Scientist: How does a binder cover long helices whose greasy side chains lie among charged ones, when burying the first kind risks stripping water from the second? That is the problem posed by this bacterial SlyX family protein.

The target sequence is MFESTTQQELRAQMEQHLLMVEEVLGGMDQFVQRLERRIARIEEGLGLEPDGLSASGWVADLQRLKAQVAKMRQP

The starting minibinder, 85 residues in three helices, is GLQAELERVKEALRTADDDNAEEVTKMAFAALRKLFKLDLEKAGASEGQQRETLSPLDQIARETLAWVRRVVADLRELKRRRRGQ

The predicted pose of the binder on its target:
């Protein structure tokens, strides 16, 4: 069964949007890592114990949501 | 439009620090929400199916903003202690 031109265009738009999501998630991940590193450096300089602040769980949750949306475009 | 908004968000994320961390986080989640909603609509997702993605996204956004606010407050306090030493 051949895919129509309109179906091809819709799929391409969704791929582009999912790539845009990946770009935002990558930027957010790098931003969060910068904040985590800055806290760790100041804590070390003051001789403080790390308090365990971490955001890594929500990045993984966002990747799961992205995969969920990507599956909806598959036949 | 959305592409211009995306470019602003990417640059904001690249240059963000603790002074604008909350604002930049809000910008990023607003852009993500628009992108997810557009794709869900194009896929023909029902209102219920859209809720299955957008509701967890909104909850993650709230949790992330809470984390960012805590991090910024801690950074400001730690900087104050470092200055006092």
């Amino acid at each position: 069964m051949f895919e129509s031109t309109t179906q091809q265009e819709l799929r391409a738009q969704m791929e582009q949007h999912l790539l845009m999501v990946e770009e935002v998630l990558g930027g957010m991940d790098q931003f969060v890592q910068r904040l985590e590193r800055r806290i760790a450096r100041i804590e070390e300089g003051l001789g403080l114990e790390p308090d365990g602040l971490s955001a890594s769980g929500w990045v993984a949750d966002l990747q799961r949501l992205k995969a969920q949306v990507a599956k909806m475009r598959q036949p | 439009g959305l592409q211009a908004e995306l470019e602003r968000v990417k640059e904001a994320l690249r240059t963000a620090d603790d002074d604008n961390a909350e604002e930049v986080t809000k910008m990023a989640f607003a852009a993500l929400r628009k992108l997810f909603k557009l794709d869900l609509e194009k896929a023909g997702a029902s209102e219920g199916q859209q809720r299955e993605t957008l509701s967890p996204l909104d909850q993650i956004a709230r949790e992330t903003l809470a984390w960012v606010r805590r991090v910024v407050a801690d950074l400001r306090e730690l900087k104050r202690r470092r200055r006092g030493q």

Colleague: Every structure and binding effect here is a computed estimate that experiments would have to confirm. Each mutant is compared with the working design, meaning the best one so far.

Scientist: What does L35S do, in the binder's second helix?

Colleague: It is predicted to be damaging. Leucine lies against the target's His17, Met20 and Val21, whereas serine only grazes His17. The binder also shifts, rearranging contacts elsewhere. A small polar group probably cannot cover this largely nonpolar patch, so leucine stays.

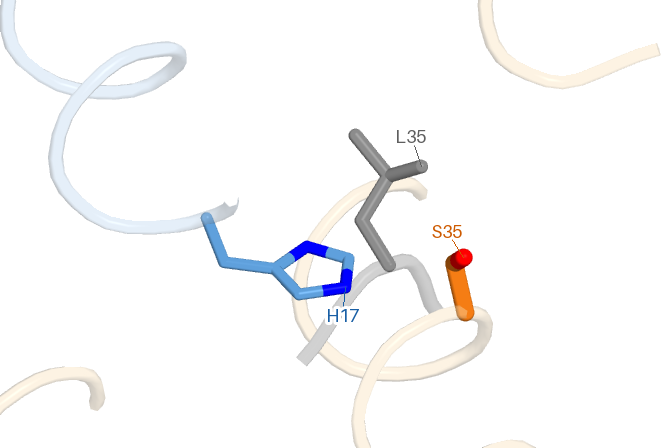
L35S beside target His17, with the old binder laid onto the new pose, the old side chain gray, the new one orange and target residues blue. Throughout, dashed lines are the polar contacts of just the one model drawn; the discussion ignores those that don't recur across predictions.

Scientist: And D18E, in the loop after the first helix?

Colleague: That change is predicted to be tolerated. Both acids form a salt bridge with target Arg38, so the pairing seems to accommodate an extra methylene. With no clear gain, the binder keeps Asp18.

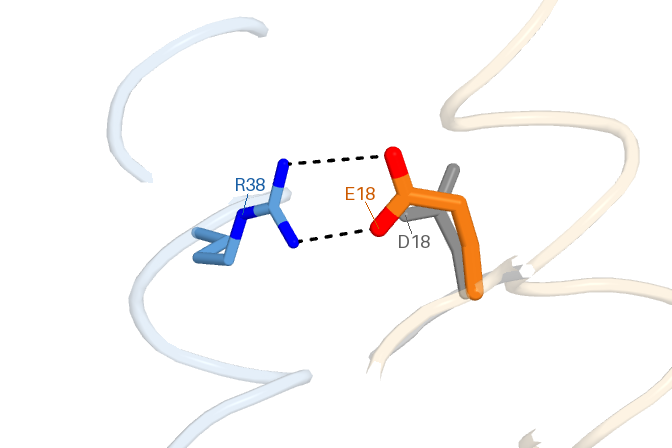
D18E with target Arg38.

Scientist: How does A21L fare in the second helix?

Colleague: The prediction is that it is tolerated. Alanine touches target Phe31, and leucine reaches target Leu35 as well. Other contacts come and go, including a lost backbone hydrogen bond between binder Ala16 and target Arg34. These effects may cancel, and alanine remains.

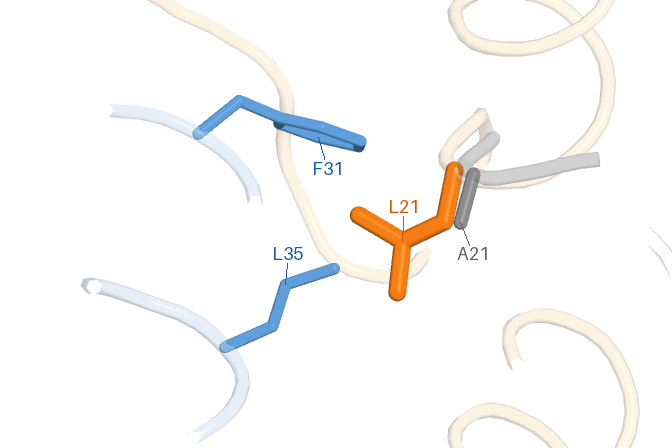
A21L with target Phe31 and Leu35.

Scientist: What about D17I, back in the loop?

Colleague: It is predicted to be severely damaging, and is dropped. Aspartate only brushes target Arg38, yet the mutant cannot be placed reliably on the target. So slight a contact doesn't explain the loss. Aspartate often stabilizes turns and helix starts, so isoleucine might disturb the loop's shape.

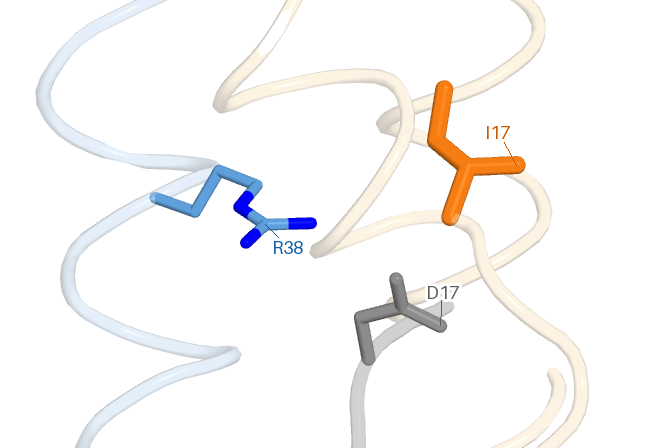
D17I near target Arg38, with the mutant laid onto the earlier design's pose.

Scientist: In the third helix, what comes of D74E?

Colleague: It is predicted to be neutral. Aspartate sits near a like charge, target Asp51. Glutamate reaches target Leu53 but lies close to both Asp51 and Glu43 of the target, so the repulsion presumably persists. The working design is unchanged.

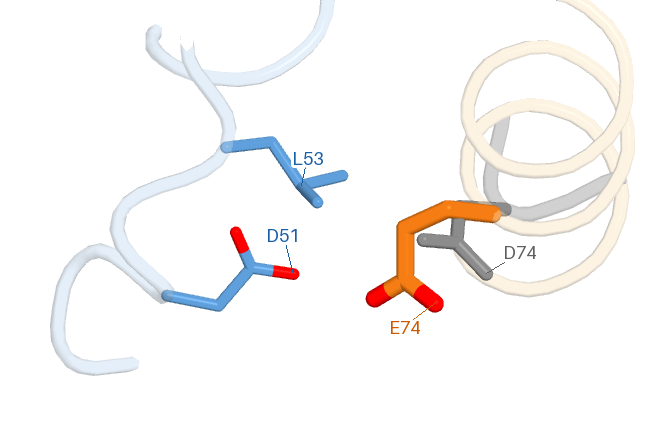
D74E with target Asp51 and Leu53.

Scientist: And D74R at the same position?

Colleague: This change is predicted to be advantageous and enters the working design. Arginine forms salt bridges with target Glu43 and Asp51 and rests against target Leu53. Since glutamate also reaches that leucine without benefit, the likely cause is the switch from repulsion to attraction.

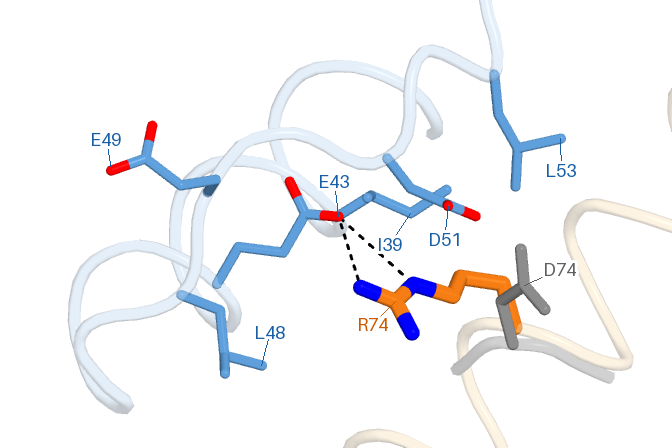
D74R among target Ile39, Glu43, Asp51 and Leu53.

Scientist: From there, what does R74K do?

Colleague: Here lysine is predicted to be damaging, so arginine stays. Both salt bridges survive, as does the contact with target Leu53. Lysine touches target Ile39 but no longer nestles against target Asp51. Arginine's broad, flat tip may fit somewhat better in this setting, though such similar contacts leave the reason uncertain.

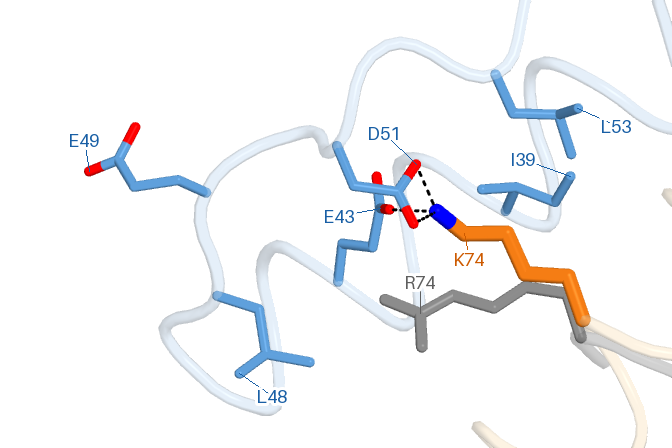
R74K among target Ile39, Glu43, Asp51 and Leu53.

Scientist: What happens with P56Q, earlier in the third helix?

Colleague: The mutant is predicted to be advantageous and becomes the working design. Proline has no consistent target contact in the preceding design, while glutamine lies against target Leu65. Binder Leu40 also regains a contact with target Val69. Proline lacks the backbone amide hydrogen that helices use for bonding, so a more regular helix may matter as much as the new contact.

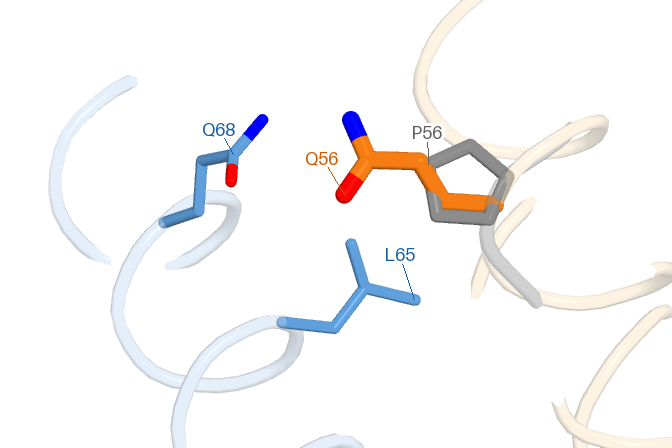
P56Q with target Leu65 and Gln68.

Scientist: And T53I, one turn away?

Colleague: It is predicted to be tolerated, and is not kept. Threonine touches target Leu65, and isoleucine adds the target's Gln68 and Met72, while binder Phe36 loses target Val21. A wider footprint at one position need not improve the whole interface.

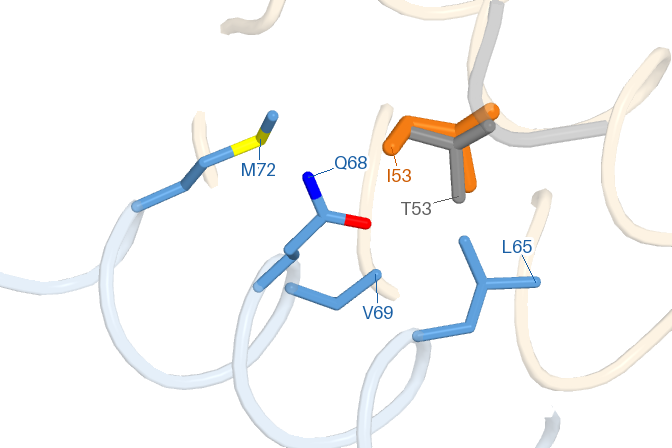
T53I with target Leu65, Gln68, Val69 and Met72.

Scientist: What about Q85V, at the binder's C terminus?

Colleague: No real difference is predicted. Glutamine leans on target Leu46, whereas valine finds no lasting partner. That suggests this terminal contact contributes little, as is common for flexible chain ends. Glutamine remains.

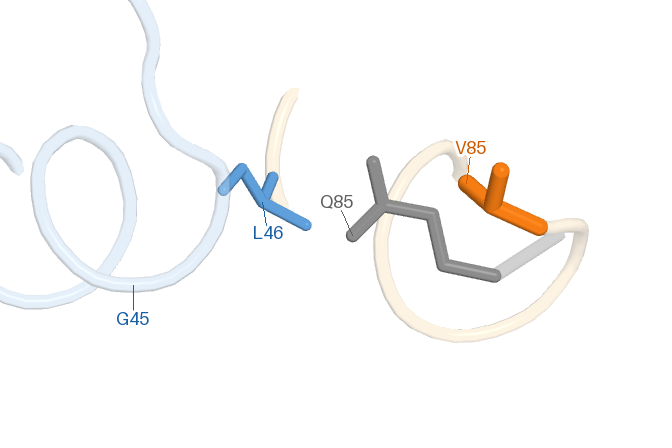
Q85V near target Gly45 and Leu46.

Scientist: How does R14M fare in the first helix?

Colleague: Methionine is predicted to be tolerated, though it isn't carried forward. This position hydrogen-bonds to target Arg34 through its backbone, which either residue can offer. That probably explains why the positive charge is dispensable.

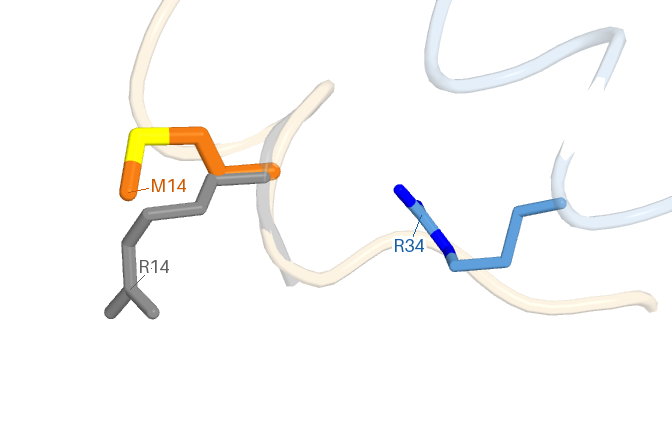
R14M with target Arg34.

Scientist: What does D39E do in the second helix?

Colleague: It is predicted to be neutral. Aspartate sits against the target's Met14, His17 and Leu18, with a hydrogen bond to the histidine. Glutamate keeps all of that except the leucine contact. Either way an acid occupies rather greasy surroundings, and the working design stays as it is.

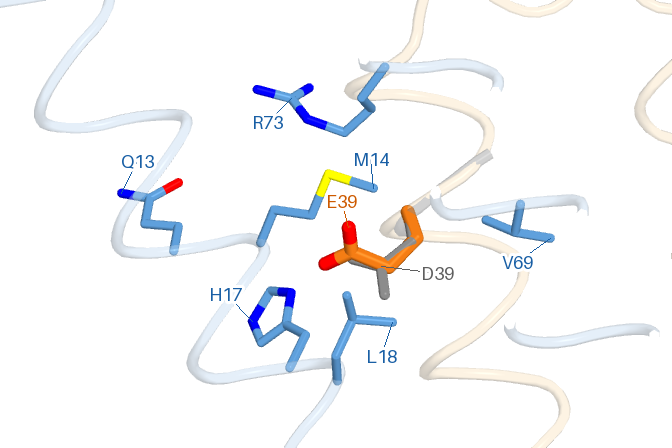
D39E among target Met14, His17, Leu18 and Val69.

Scientist: And R81K, late in the third helix?

Colleague: The swap is predicted to be tolerated. Arginine and lysine both merely skim the target's Leu46 and Leu48, and the charge is conserved, so there seems little to gain or lose. The binder keeps Arg81.

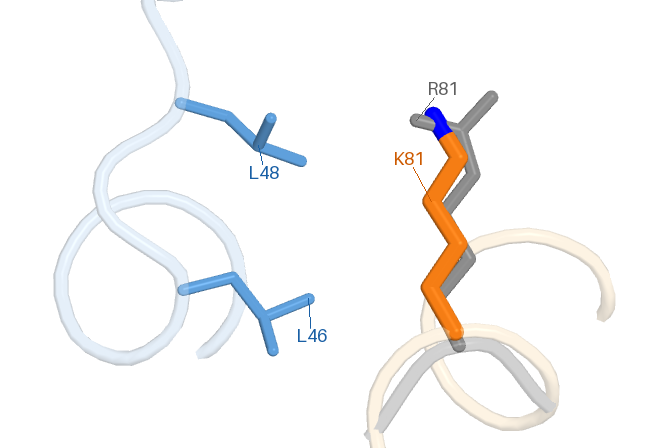
R81K near target Leu46 and Leu48.

Scientist: What comes of T64A, midway along that helix?

Colleague: Alanine is predicted to be advantageous, and it is adopted. Both residues touch target Trp58, but with alanine the binder's Phe29 and Trp67 meet that ring too. Binder Trp67 also picks up target Leu35, while binder Phe36 loses target Val69. The smaller side chain plausibly lets the aromatic rings gather, and alanine also favors helices more than threonine does.

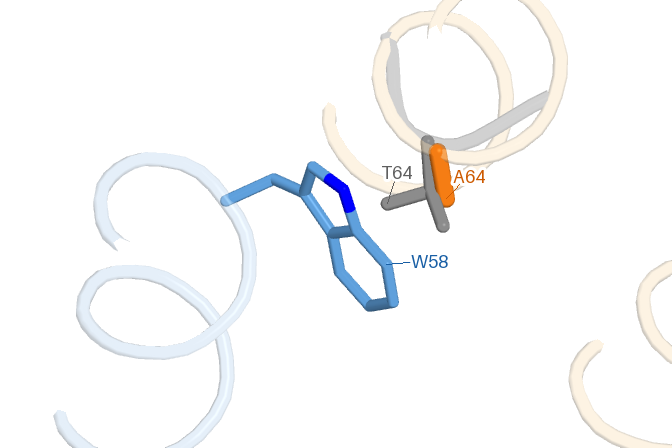
T64A with target Trp58.

Scientist: With Gln56 and Ala64 in the binder, what does R74K do?

Colleague: This time it is predicted to be tolerated. Lysine keeps the salt bridges to target Glu43 and Asp51 and the contact with target Ile39, but gives up close packing with target Asp51 and Leu53. The contacts don't explain why the earlier penalty disappears, but the preference for arginine apparently depends on the rest of the design. Arginine is retained.

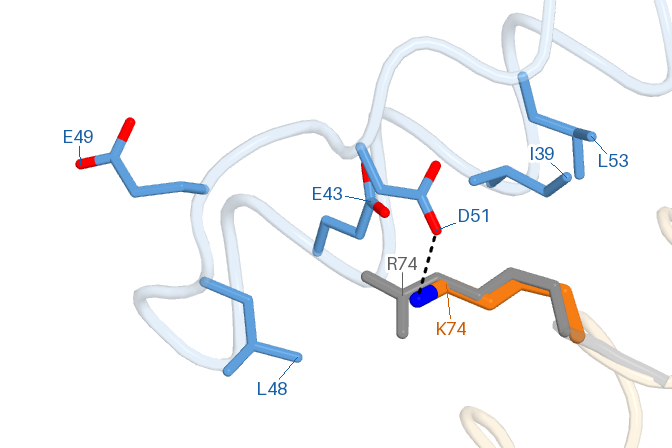
R74K in the binder carrying Gln56 and Ala64, among target Ile39, Glu43, Asp51 and Leu53.

Scientist: How about R81L?

Colleague: Leucine is predicted to be tolerated there, and is left out. Although chemically suited to the target's Leu46 and Leu48, it hardly reaches them, just like arginine. Matching chemistry seems to count for little without close approach.

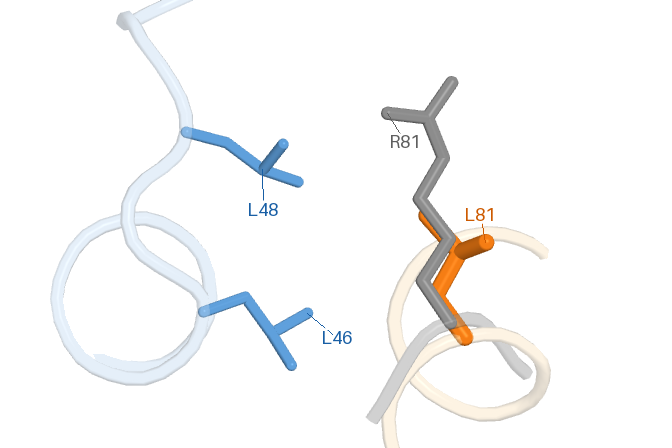
R81L near target Leu46 and Leu48.

Scientist: And Q56K?

Colleague: The predicted effect is neutral, so glutamine stays. Lysine lies against target Leu65 as glutamine does. Both suit a helix and offer methylene groups for packing, which fits the idea that their polar tips matter little here.

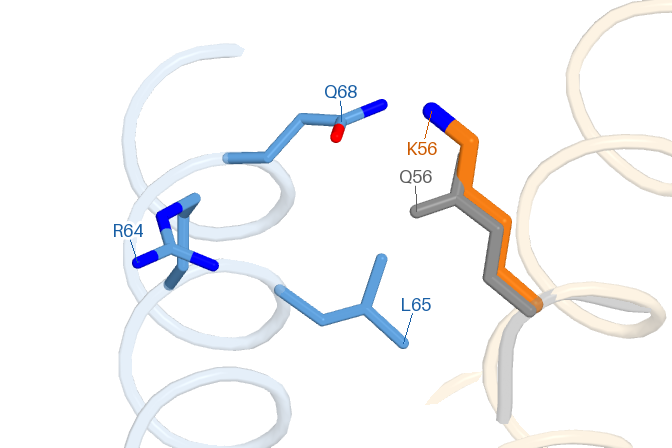
Q56K with target Arg64, Leu65 and Gln68.

Scientist: What does D39I do?

Colleague: It is predicted to be advantageous and joins the working design. Isoleucine gives up the hydrogen bond to target His17 and the contact with target Met14, but still rests on the target's His17 and Leu18 and adds Val69. Binder Phe36 regains that valine too. Since glutamate brings no benefit here, a nonpolar side chain probably suits this patch better than an acid, which is costly to pull out of water.

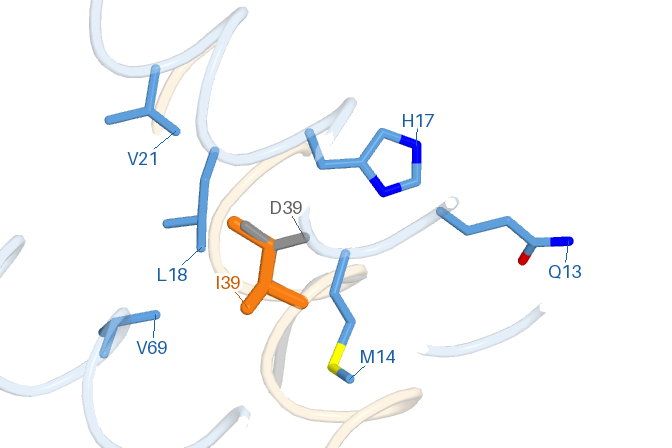
D39I among target Met14, His17, Leu18, Val21 and Val69.

Scientist: Which design comes out best overall?

Colleague: The one carrying D39I/P56Q/T64A/D74R. It is predicted to be far better than the start, and its interface is modelled with confidence.

Its sequence is GLQAELERVKEALRTADDDNAEEVTKMAFAALRKLFKLILEKAGASEGQQRETLSQLDQIAREALAWVRRVVARLRELKRRRRGQ

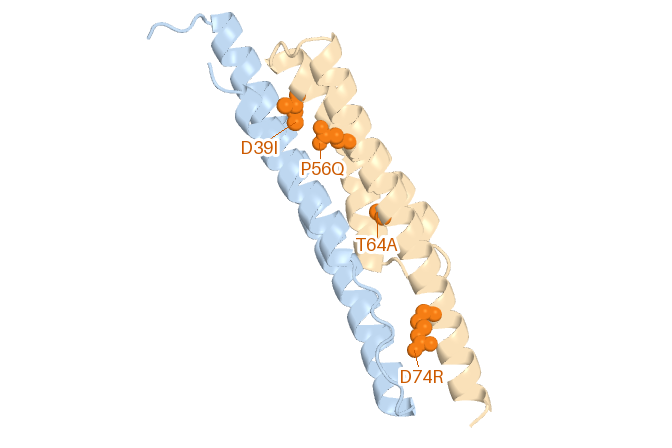
The whole final complex, with the target pale blue, the binder pale orange and side chains that differ from the start as orange spheres.

Scientist: So what does this target want from a binder?

Colleague: The predictions favor a nonpolar face on the second helix, with binder Leu35 covering target His17, Met20 and Val21, and binder Ile39 meeting target Leu18 and Val69. The binder's Phe29, Leu32 and Phe36 extend that face, and its Ile60, Trp67, Val71, Leu75 and Leu78 line the third helix, although no mutant tests these.

Along the third helix, they favor glutamine or lysine over proline at binder position 56, a small alanine at 64 against target Trp58, and a positive charge at 74 facing target Glu43 and Asp51, with arginine the safer choice. Binder positions 14, 18, 21, 53, 81 and 85 accept the substitutions tried without clear gain. The predictions argue against serine at binder position 35, leaving an acid at 39 or 74, and above all replacing the binder's loop residue Asp17 with isoleucine, however little it seems to touch the target.